The starting design is a 125-residue nanobody that rests all three of its CDR loops against a four helix bundle protein from Bacteria candidate phyla. None of the binders described here has been made or assayed; their structures and binding effects are predictions.

Target sequence: MTTSNPLPEKALRFSIHAVQVCQKMIKQREYVLSKQLLKSATSIGANIEEAKYAQSKRDFLSKMNIALKEASETQYWIKVIRASGYGSDEVWNPLATEAHELTALLVAITKTLKRKLQLENDDHC

Starting nanobody: QVQLVESGGGSVQAGGSLRLSCVASGDTDSIDAMGWFRQAPGKEREGVAALIVIAGATYYADSVKGRFTVSLDNAKNTVYLQMNSLKPEDTALYYCAASSRWFRELLLAGNYNYWGQGTQVTVSA

Computed backbone of the complex, before any changes:
């Protein structure tokens, strides 16, 4: 469990990068796919920020699951946009790598939280 | 059981910086949160900064926001408090704390069940 690059910091960096890429698409009059990518990509970090005020491990897990779903959707939109011929690998490879890293972190965090919540339930009723 | 050992305290002039370290040992996998607290003579112990171990989400008292940074190196089981722009009112005995239970209010001392011995920070005008 290394936090030398914590999840909120990674998510913010990714959101800023996604905004920059989407701004380039908008300048070239691509408004539909850029909107989808922008919404899902920035929602990852937004849900992580909301989790800071979670009332319990269960509430925190709920927010992490939402962020994970947004990360999965973000990866889908990157795939669609690339397959449609927008941009180059030079643009998309770094963003896709960051999305993969965020997804992997969110999977690991949700698995750990589910295990800890299971153990708490098994101790009682 | 978890043991916490603080280091890095000392004397510094106002405007200076110090970095506190806290090494955790024992059953560190059970730790959900870690934090820094401080107590000046004649005052109650107050929360300074804290983080959630699993995600690295951080929380700060209003009085230290922008000046102090808490971070975690899981590989070394060490939490740090970087204190910049120090003021005489930051003078206190600083304690590292850990909790095996997670509560929303991570700056409340009552939520922590493991404590270090403290390290003195003195900031002269």
């Amino acid at each position: 469990m290394t936090t030398s690059n914590p999840l909120p910091e990674k998510a913010l960096r990714f959101s800023i990068h996604a905004v920059q890429v989407c701004q380039k698409m908008i300048k070239q009059r691509e408004y539909v796919l850029s909107k989808q990518l922008l919404k899902s990509a920035t929602s990852i970090g937004a849900n992580i920020e909301e989790a800071k005020y979670a009332q319990s491990k269960r509430d925190f897990l709920s927010k992490m699951n939402i962020a994970l779903k947004e990360a999965s959707e973000t990866q889908y939109w990157i795939k669609v946009i690339r397959a449609s011929g927008y941009g180059s690998d030079e643009v998309w490879n770094p963003l896709a790598t960051e999305a993969h890293e965020l997804t992997a972190l969110l999977v690991a965090i949700t698995k750990t939280l589910k295990r800890k919540l299971q153990l708490e339930n098994d101790d009682h009723c | 059981q978890v043991q916490l050992v603080e280091s890095g305290g000392g004397s510094v002039q106002a405007g200076g910086s110090l970095r506190l370290s806290c090494v955790a040992s024992g059953d560190t996998d059970s730790i959900d949160a870690m934090g820094w607290f401080r107590q000046a003579p004649g005052k109650e112990r107050e929360g300074v900064a804290a983080l959630i171990v699993i995600a690295g989400a951080t929380y700060y008292a209003d009085s230290v926001k922008g000046r102090f940074t808490v971070s975690l190196d899981n590989a070394k089981n060490t939490v740090y408090l970087q204190m910049n722009s120090l003021k005489p009112e930051d003078t206190a005995l600083y304690y590292c704390a850990a909790s095996s239970r997670w509560f929303r209010e991570l700056l409340l001392a009552g939520n922590y069940n493991y404590w270090g011995q403290g390290t003195q920070v003195t900031v002269s005008a």

Numbering runs sequentially along each chain, not by an antibody scheme. In CDR1, Asp32 forms salt bridges with the target's Lys57 and Lys116. In CDR2, Ile54 lies against Ile109, Thr112 and Leu113 of a target helix, Ala55 pairs backbones with target Leu7 and touches target Phe60, and Ala57 and Tyr59 meet target Lys52. In CDR3, Trp102 covers the target's Ser56, Lys57 and Phe60. Framework residue Asn74 touches the target's Met1.

The first variant is Arg104→Pro, in CDR3, where the arginine leans on Gln55 in a target loop. Applied to this binder, the change is predicted to benefit binding. Proline keeps the Gln55 contact and may help by stiffening CDR3. Elsewhere, binder Asp29 gains a backbone hydrogen bond to target Lys116, and binder Asp32 comes near the like-charged target Glu120. This variant becomes the reference, the best design so far, on which new changes are made and judged.

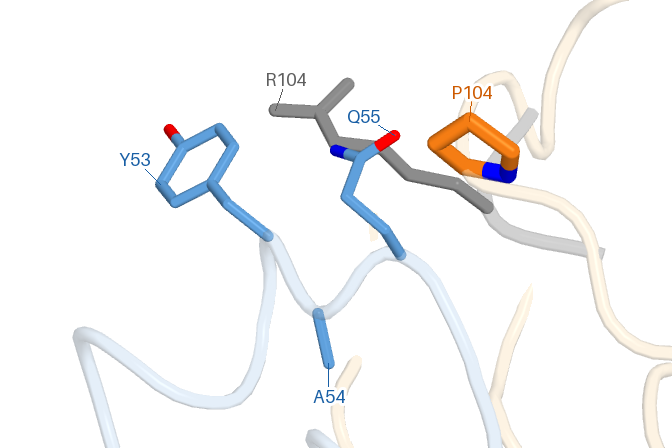
Arg104→Pro beside target Tyr53, Ala54 and Gln55, with the old side chain gray, the new one orange and target residues blue. The close-ups each come from a single predicted structure, whose polar contacts are dashed; the text counts only contacts that most of the models share.

Thr58→Ile alters a CDR2 residue that makes a backbone hydrogen bond to target Lys52. The predicted binding outlook is negative. Isoleucine lacks that bond and only grazes the target's Pro6 and Lys52. A larger, nonpolar side chain may be a poor fit where so little can bury it.

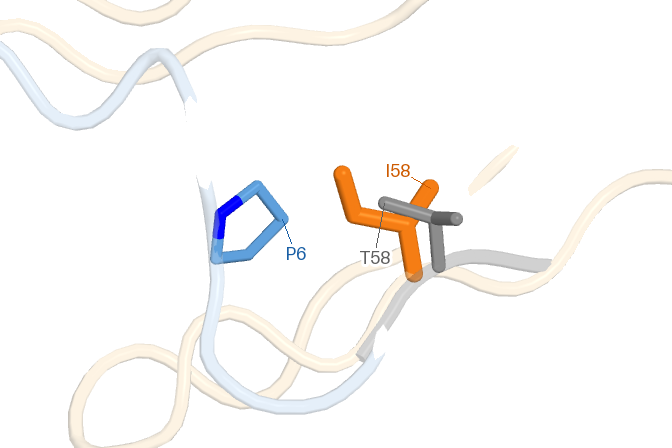
Thr58→Ile with target Pro6.

Ile52→Tyr replaces a CDR2 side chain that just reaches target Phe60. The change is expected to weaken binding. The variant cannot be placed on the target with confidence, so crowding by the rigid ring is only a guess.

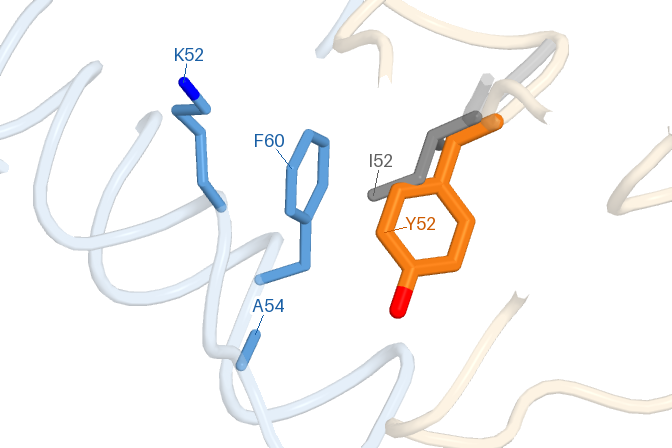
Ile52→Tyr with target Lys52, Ala54 and Phe60.

Tyr59→Ala changes the tyrosine that lies along target Lys52 and hydrogen bonds to its backbone. With alanine in place, the binder is predicted to underperform the reference. The position no longer holds a steady contact, presumably because a methyl group offers neither the ring's surface nor its hydroxyl.

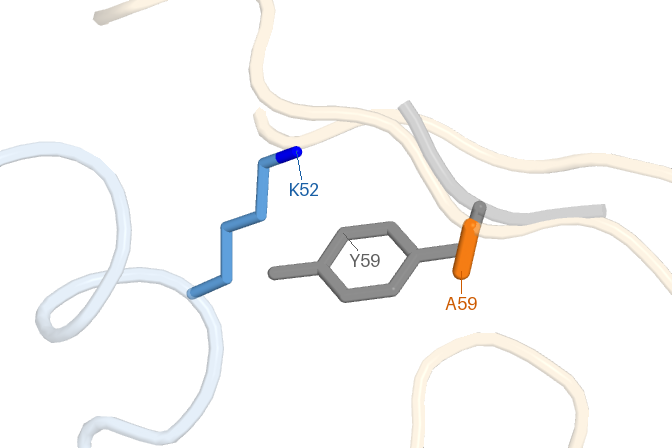
Tyr59→Ala with target Lys52.

Gly56→Phe adds a side chain where CDR2 brushes target Pro6. The computed call on binding is unfavorable. No reliable arrangement of the complex emerges; the loop may need glycine's backbone freedom, or lack room for a ring.

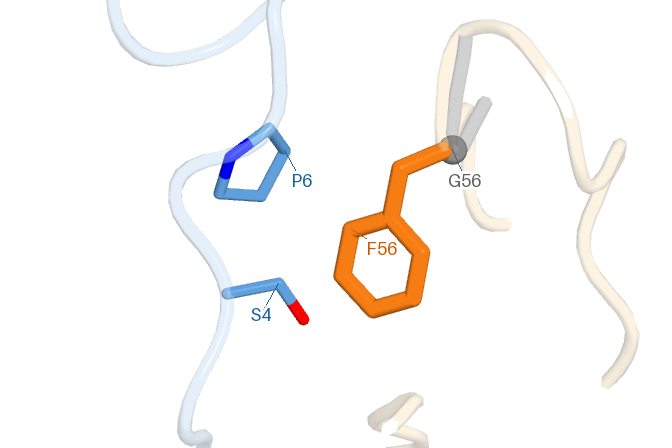
Gly56→Phe with target Ser4 and Pro6.

Asp32→His exchanges the aspartate that bridges the target's Lys57 and Lys116, close to its Glu120. In this binder, the change is predicted to be highly detrimental to binding. The docking becomes uncertain. Histidine is mostly uncharged, and losing the salt bridges probably costs more than relieving any repulsion from Glu120 returns.

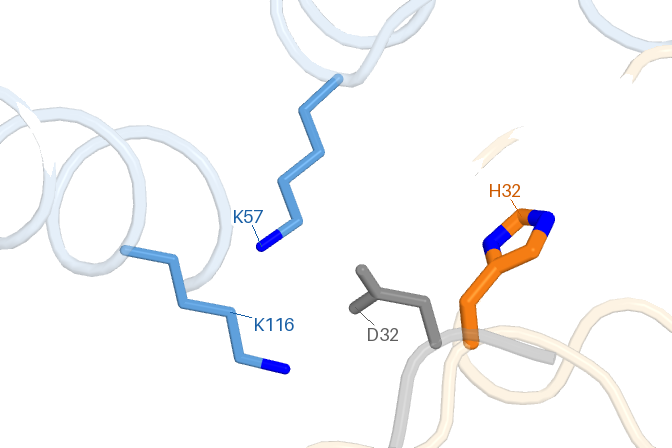
Asp32→His with target Lys57 and Lys116.

Asp32→Tyr puts a phenol in place of the same lysine-bridging carboxylate. The modelled binding outlook is strongly negative. Again the binder has no dependable position. A hydroxyl can hydrogen bond, but it seems no substitute for a negative charge.

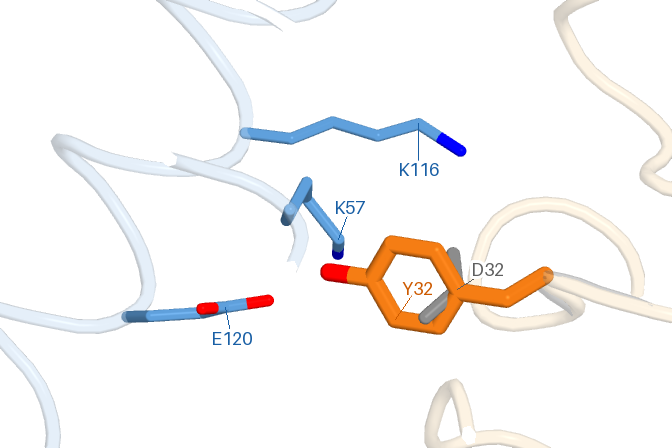
Asp32→Tyr, laid onto the earlier design's pose, with target Lys57, Lys116 and Glu120.

Ile54→Asp changes the residue seated on the target's Ile109, Thr112 and Leu113. It is expected to weaken binding greatly. The new contacts cannot be read with confidence, but pressing a charge onto a largely nonpolar patch would strip away its water for little return.

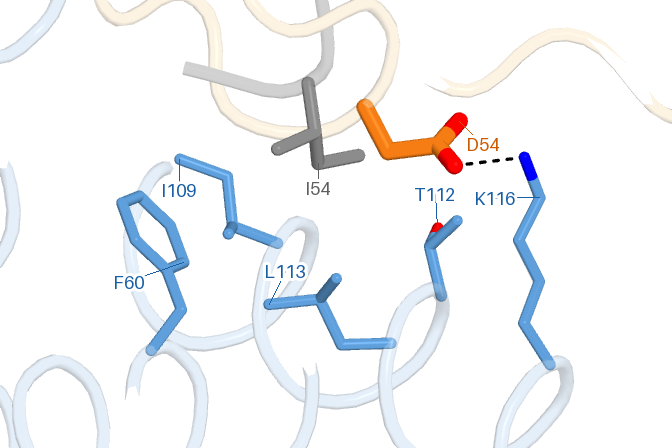
Ile54→Asp with target Phe60, Ile109, Thr112, Leu113 and Lys116.

Ile54→Phe offers that same helical patch an aromatic ring. With it in place, the binder is predicted to fall far short of the reference, and its placement is unresolved. Hydrophobicity alone appears insufficient here: the patch probably also selects for isoleucine's size and shape.

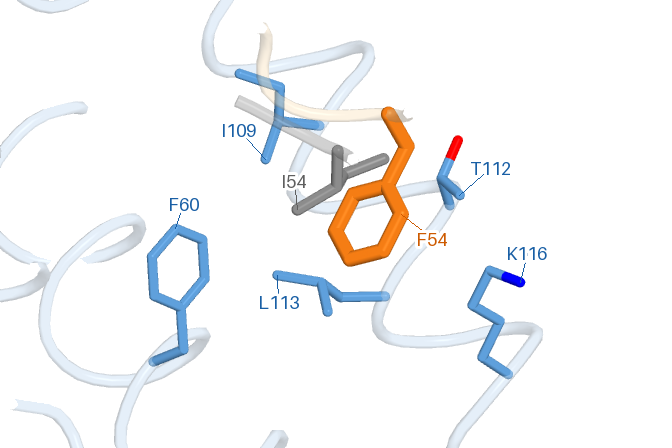
Ile54→Phe with target Phe60, Ile109, Thr112, Leu113 and Lys116.

Asp32→Trp returns to the aspartate between target Lys57 and Lys116. The computed verdict is unfavorable, though less severe than for histidine or tyrosine. There is no trustworthy pose to explain that difference. All three replacements remove the negative charge, which is their likeliest shared problem.

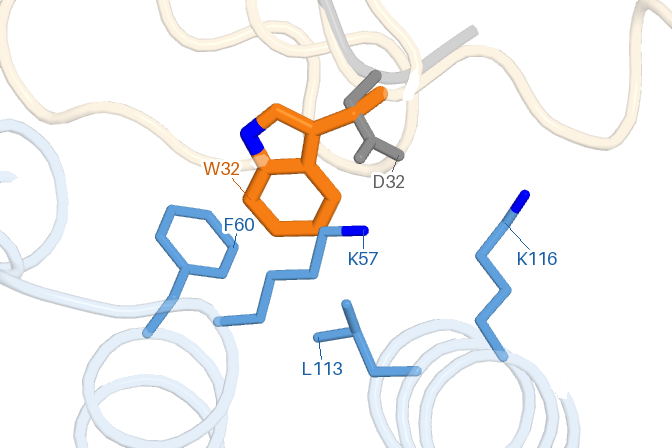
Asp32→Trp with target Lys57, Phe60, Leu113 and Lys116.

Ile52→Met swaps the isoleucine at the edge of target Phe60 for an unbranched chain. Applied here, it is predicted to be about neutral for binding, and it is not kept. Methionine settles against the target's Lys52 and Phe60. Its flexibility may let it fit where tyrosine does not, while the cost of ordering it may cancel the added contact.

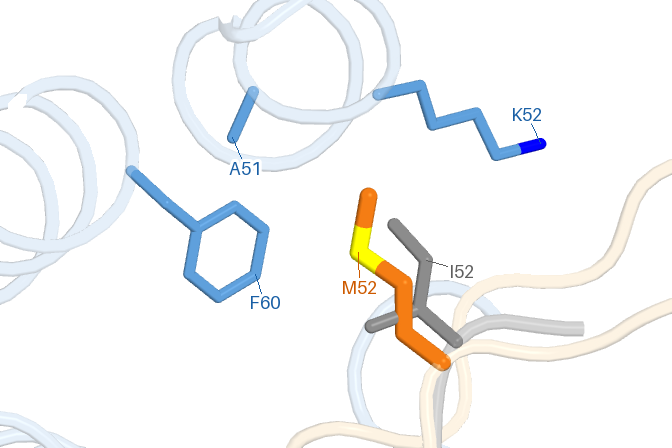
Ile52→Met with target Ala51, Lys52 and Phe60.

Thr58→Ala shortens the residue with the backbone hydrogen bond to target Lys52. The predicted binding outlook is roughly neutral, and threonine stays. Alanine only skims Lys52 and, like isoleucine, lacks the bond. This suggests that isoleucine's penalty comes from its side chain more than from the missing bond.

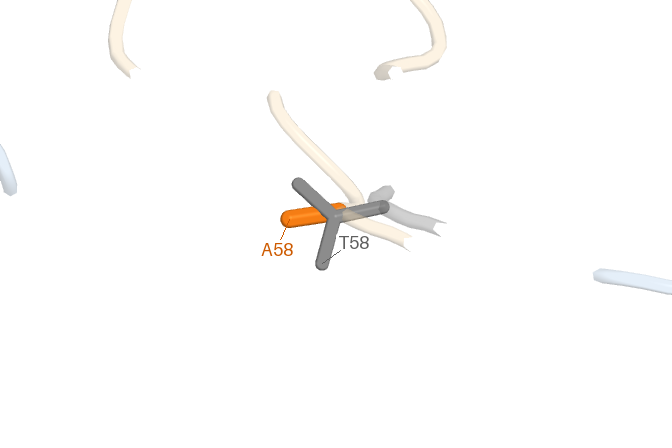
Thr58→Ala, with no target residue near enough to draw.

Trp102→Val changes the CDR3 residue that covers the target's Ser56, Lys57 and Phe60 and, in the reference, hydrogen bonds to the backbone of target Ala54. The change is expected to weaken binding sharply. No convincing pose results. Valine is probably too short to span this surface, and its side chain has no hydrogen bond donor.

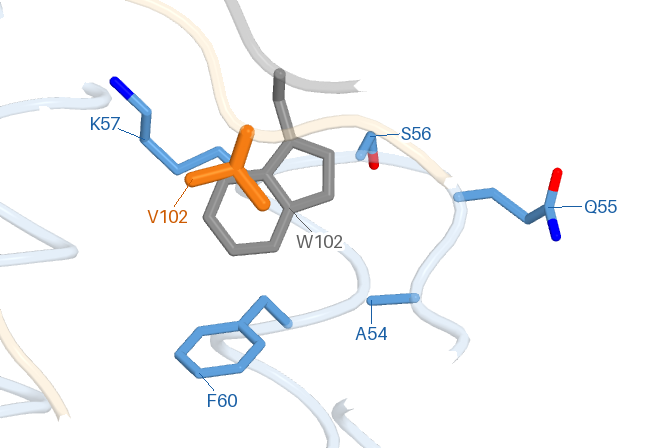
Trp102→Val with target Ala54, Gln55, Ser56, Lys57 and Phe60.

Ala57→Ile enlarges a CDR2 residue that touches target Lys52. With isoleucine in place, the binder is predicted to outbind the reference. The new side chain keeps Lys52 and also reaches the target's Pro8 and Phe60, apparently filling nonpolar space that alanine leaves open. This variant, carrying Pro104 and Ile57, becomes the reference.

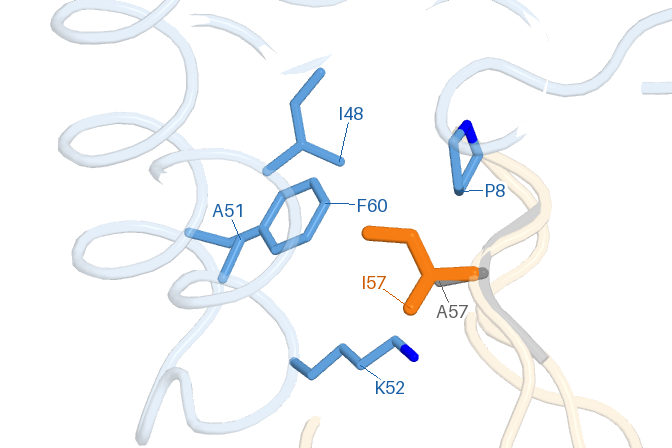
Ala57→Ile with target Pro8, Ile48, Ala51, Lys52 and Phe60.

Leu106→Lys concerns a CDR3 residue with no lasting contact with the target. The computed call on binding is favorable. Lysine makes no steady contact either, so the interface does not explain the gain, although a charged residue may suit solvent better. Lys106 joins Pro104 and Ile57 in the reference.

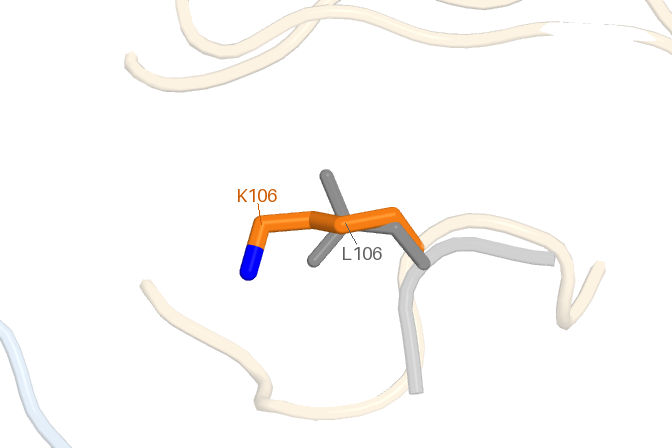
Leu106→Lys, with no target residue near enough to draw.

Trp102→Leu revisits the tryptophan spanning the target's Ala54, Ser56, Lys57 and Phe60. In this binder, it is predicted to be very detrimental to binding. Leucine still touches Lys57 and Phe60 but gives up Ser56 and the hydrogen bond to Ala54. Binder Ile31 gains a backbone hydrogen bond to target Lys116, while binder Thr58 loses its bond to target Lys52. Together with valine, this points to a need for the indole's breadth, its NH group or both.

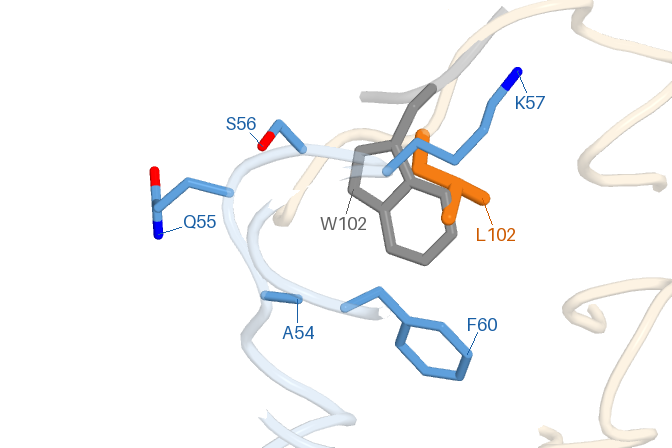
Trp102→Leu with target Ala54, Gln55, Ser56, Lys57 and Phe60.

Tyr59→Asn substitutes an amide for the phenol that rests on target Lys52 and bonds to its backbone. The predicted binding outlook is negative. Asparagine makes only glancing contact with Lys52. It can donate hydrogen bonds but, like alanine, seems too short to do tyrosine's job.

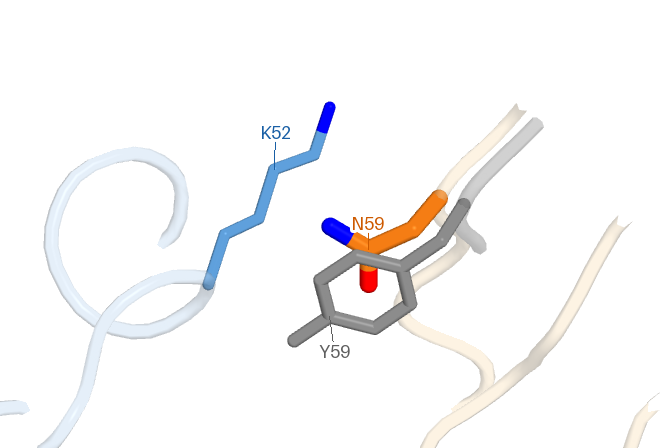
Tyr59→Asn with target Lys52.

The best design overall is Ala57→Ile/Arg104→Pro/Leu106→Lys. It is predicted to bind far better than the starting nanobody, with moderate confidence in the modelled interface.

Final nanobody: QVQLVESGGGSVQAGGSLRLSCVASGDTDSIDAMGWFRQAPGKEREGVAALIVIAGITYYADSVKGRFTVSLDNAKNTVYLQMNSLKPEDTALYYCAASSRWFPEKLLAGNYNYWGQGTQVTVSA

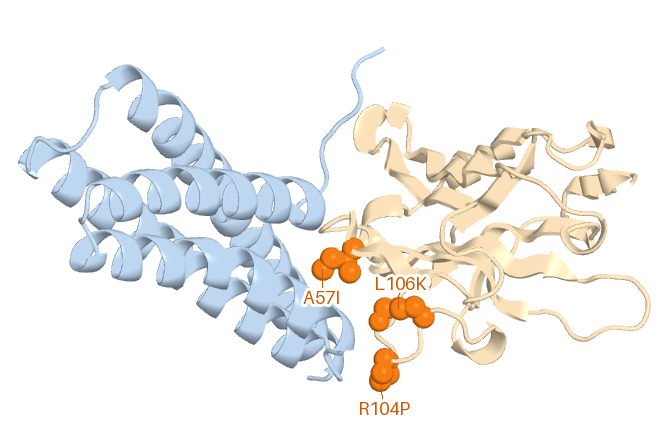
The final complex, with the target pale blue, the binder pale orange and side chains that differ from the start as orange spheres.

Against this target, the predictions favor a binder with three anchors: a negatively charged Asp32 between target Lys57 and Lys116, a branched aliphatic Ile54 on target Ile109, Thr112 and Leu113, and a broad Trp102 reaching from the backbone of target Ala54 to target Phe60. The binder's Tyr59 supports them with its ring and hydrogen bond at target Lys52.

Around those anchors, the predictions favor isoleucine at binder position 57, reaching target Pro8 and Phe60, proline at binder position 104 and, for unclear reasons, lysine at 106. The binder tolerates methionine at 52 and alanine at 58 without gain. They argue against removing its charge at 32, placing a charge or ring at 54, shrinking 59 or 102, and adding bulk as tyrosine at 52, phenylalanine at 56 or isoleucine at 58.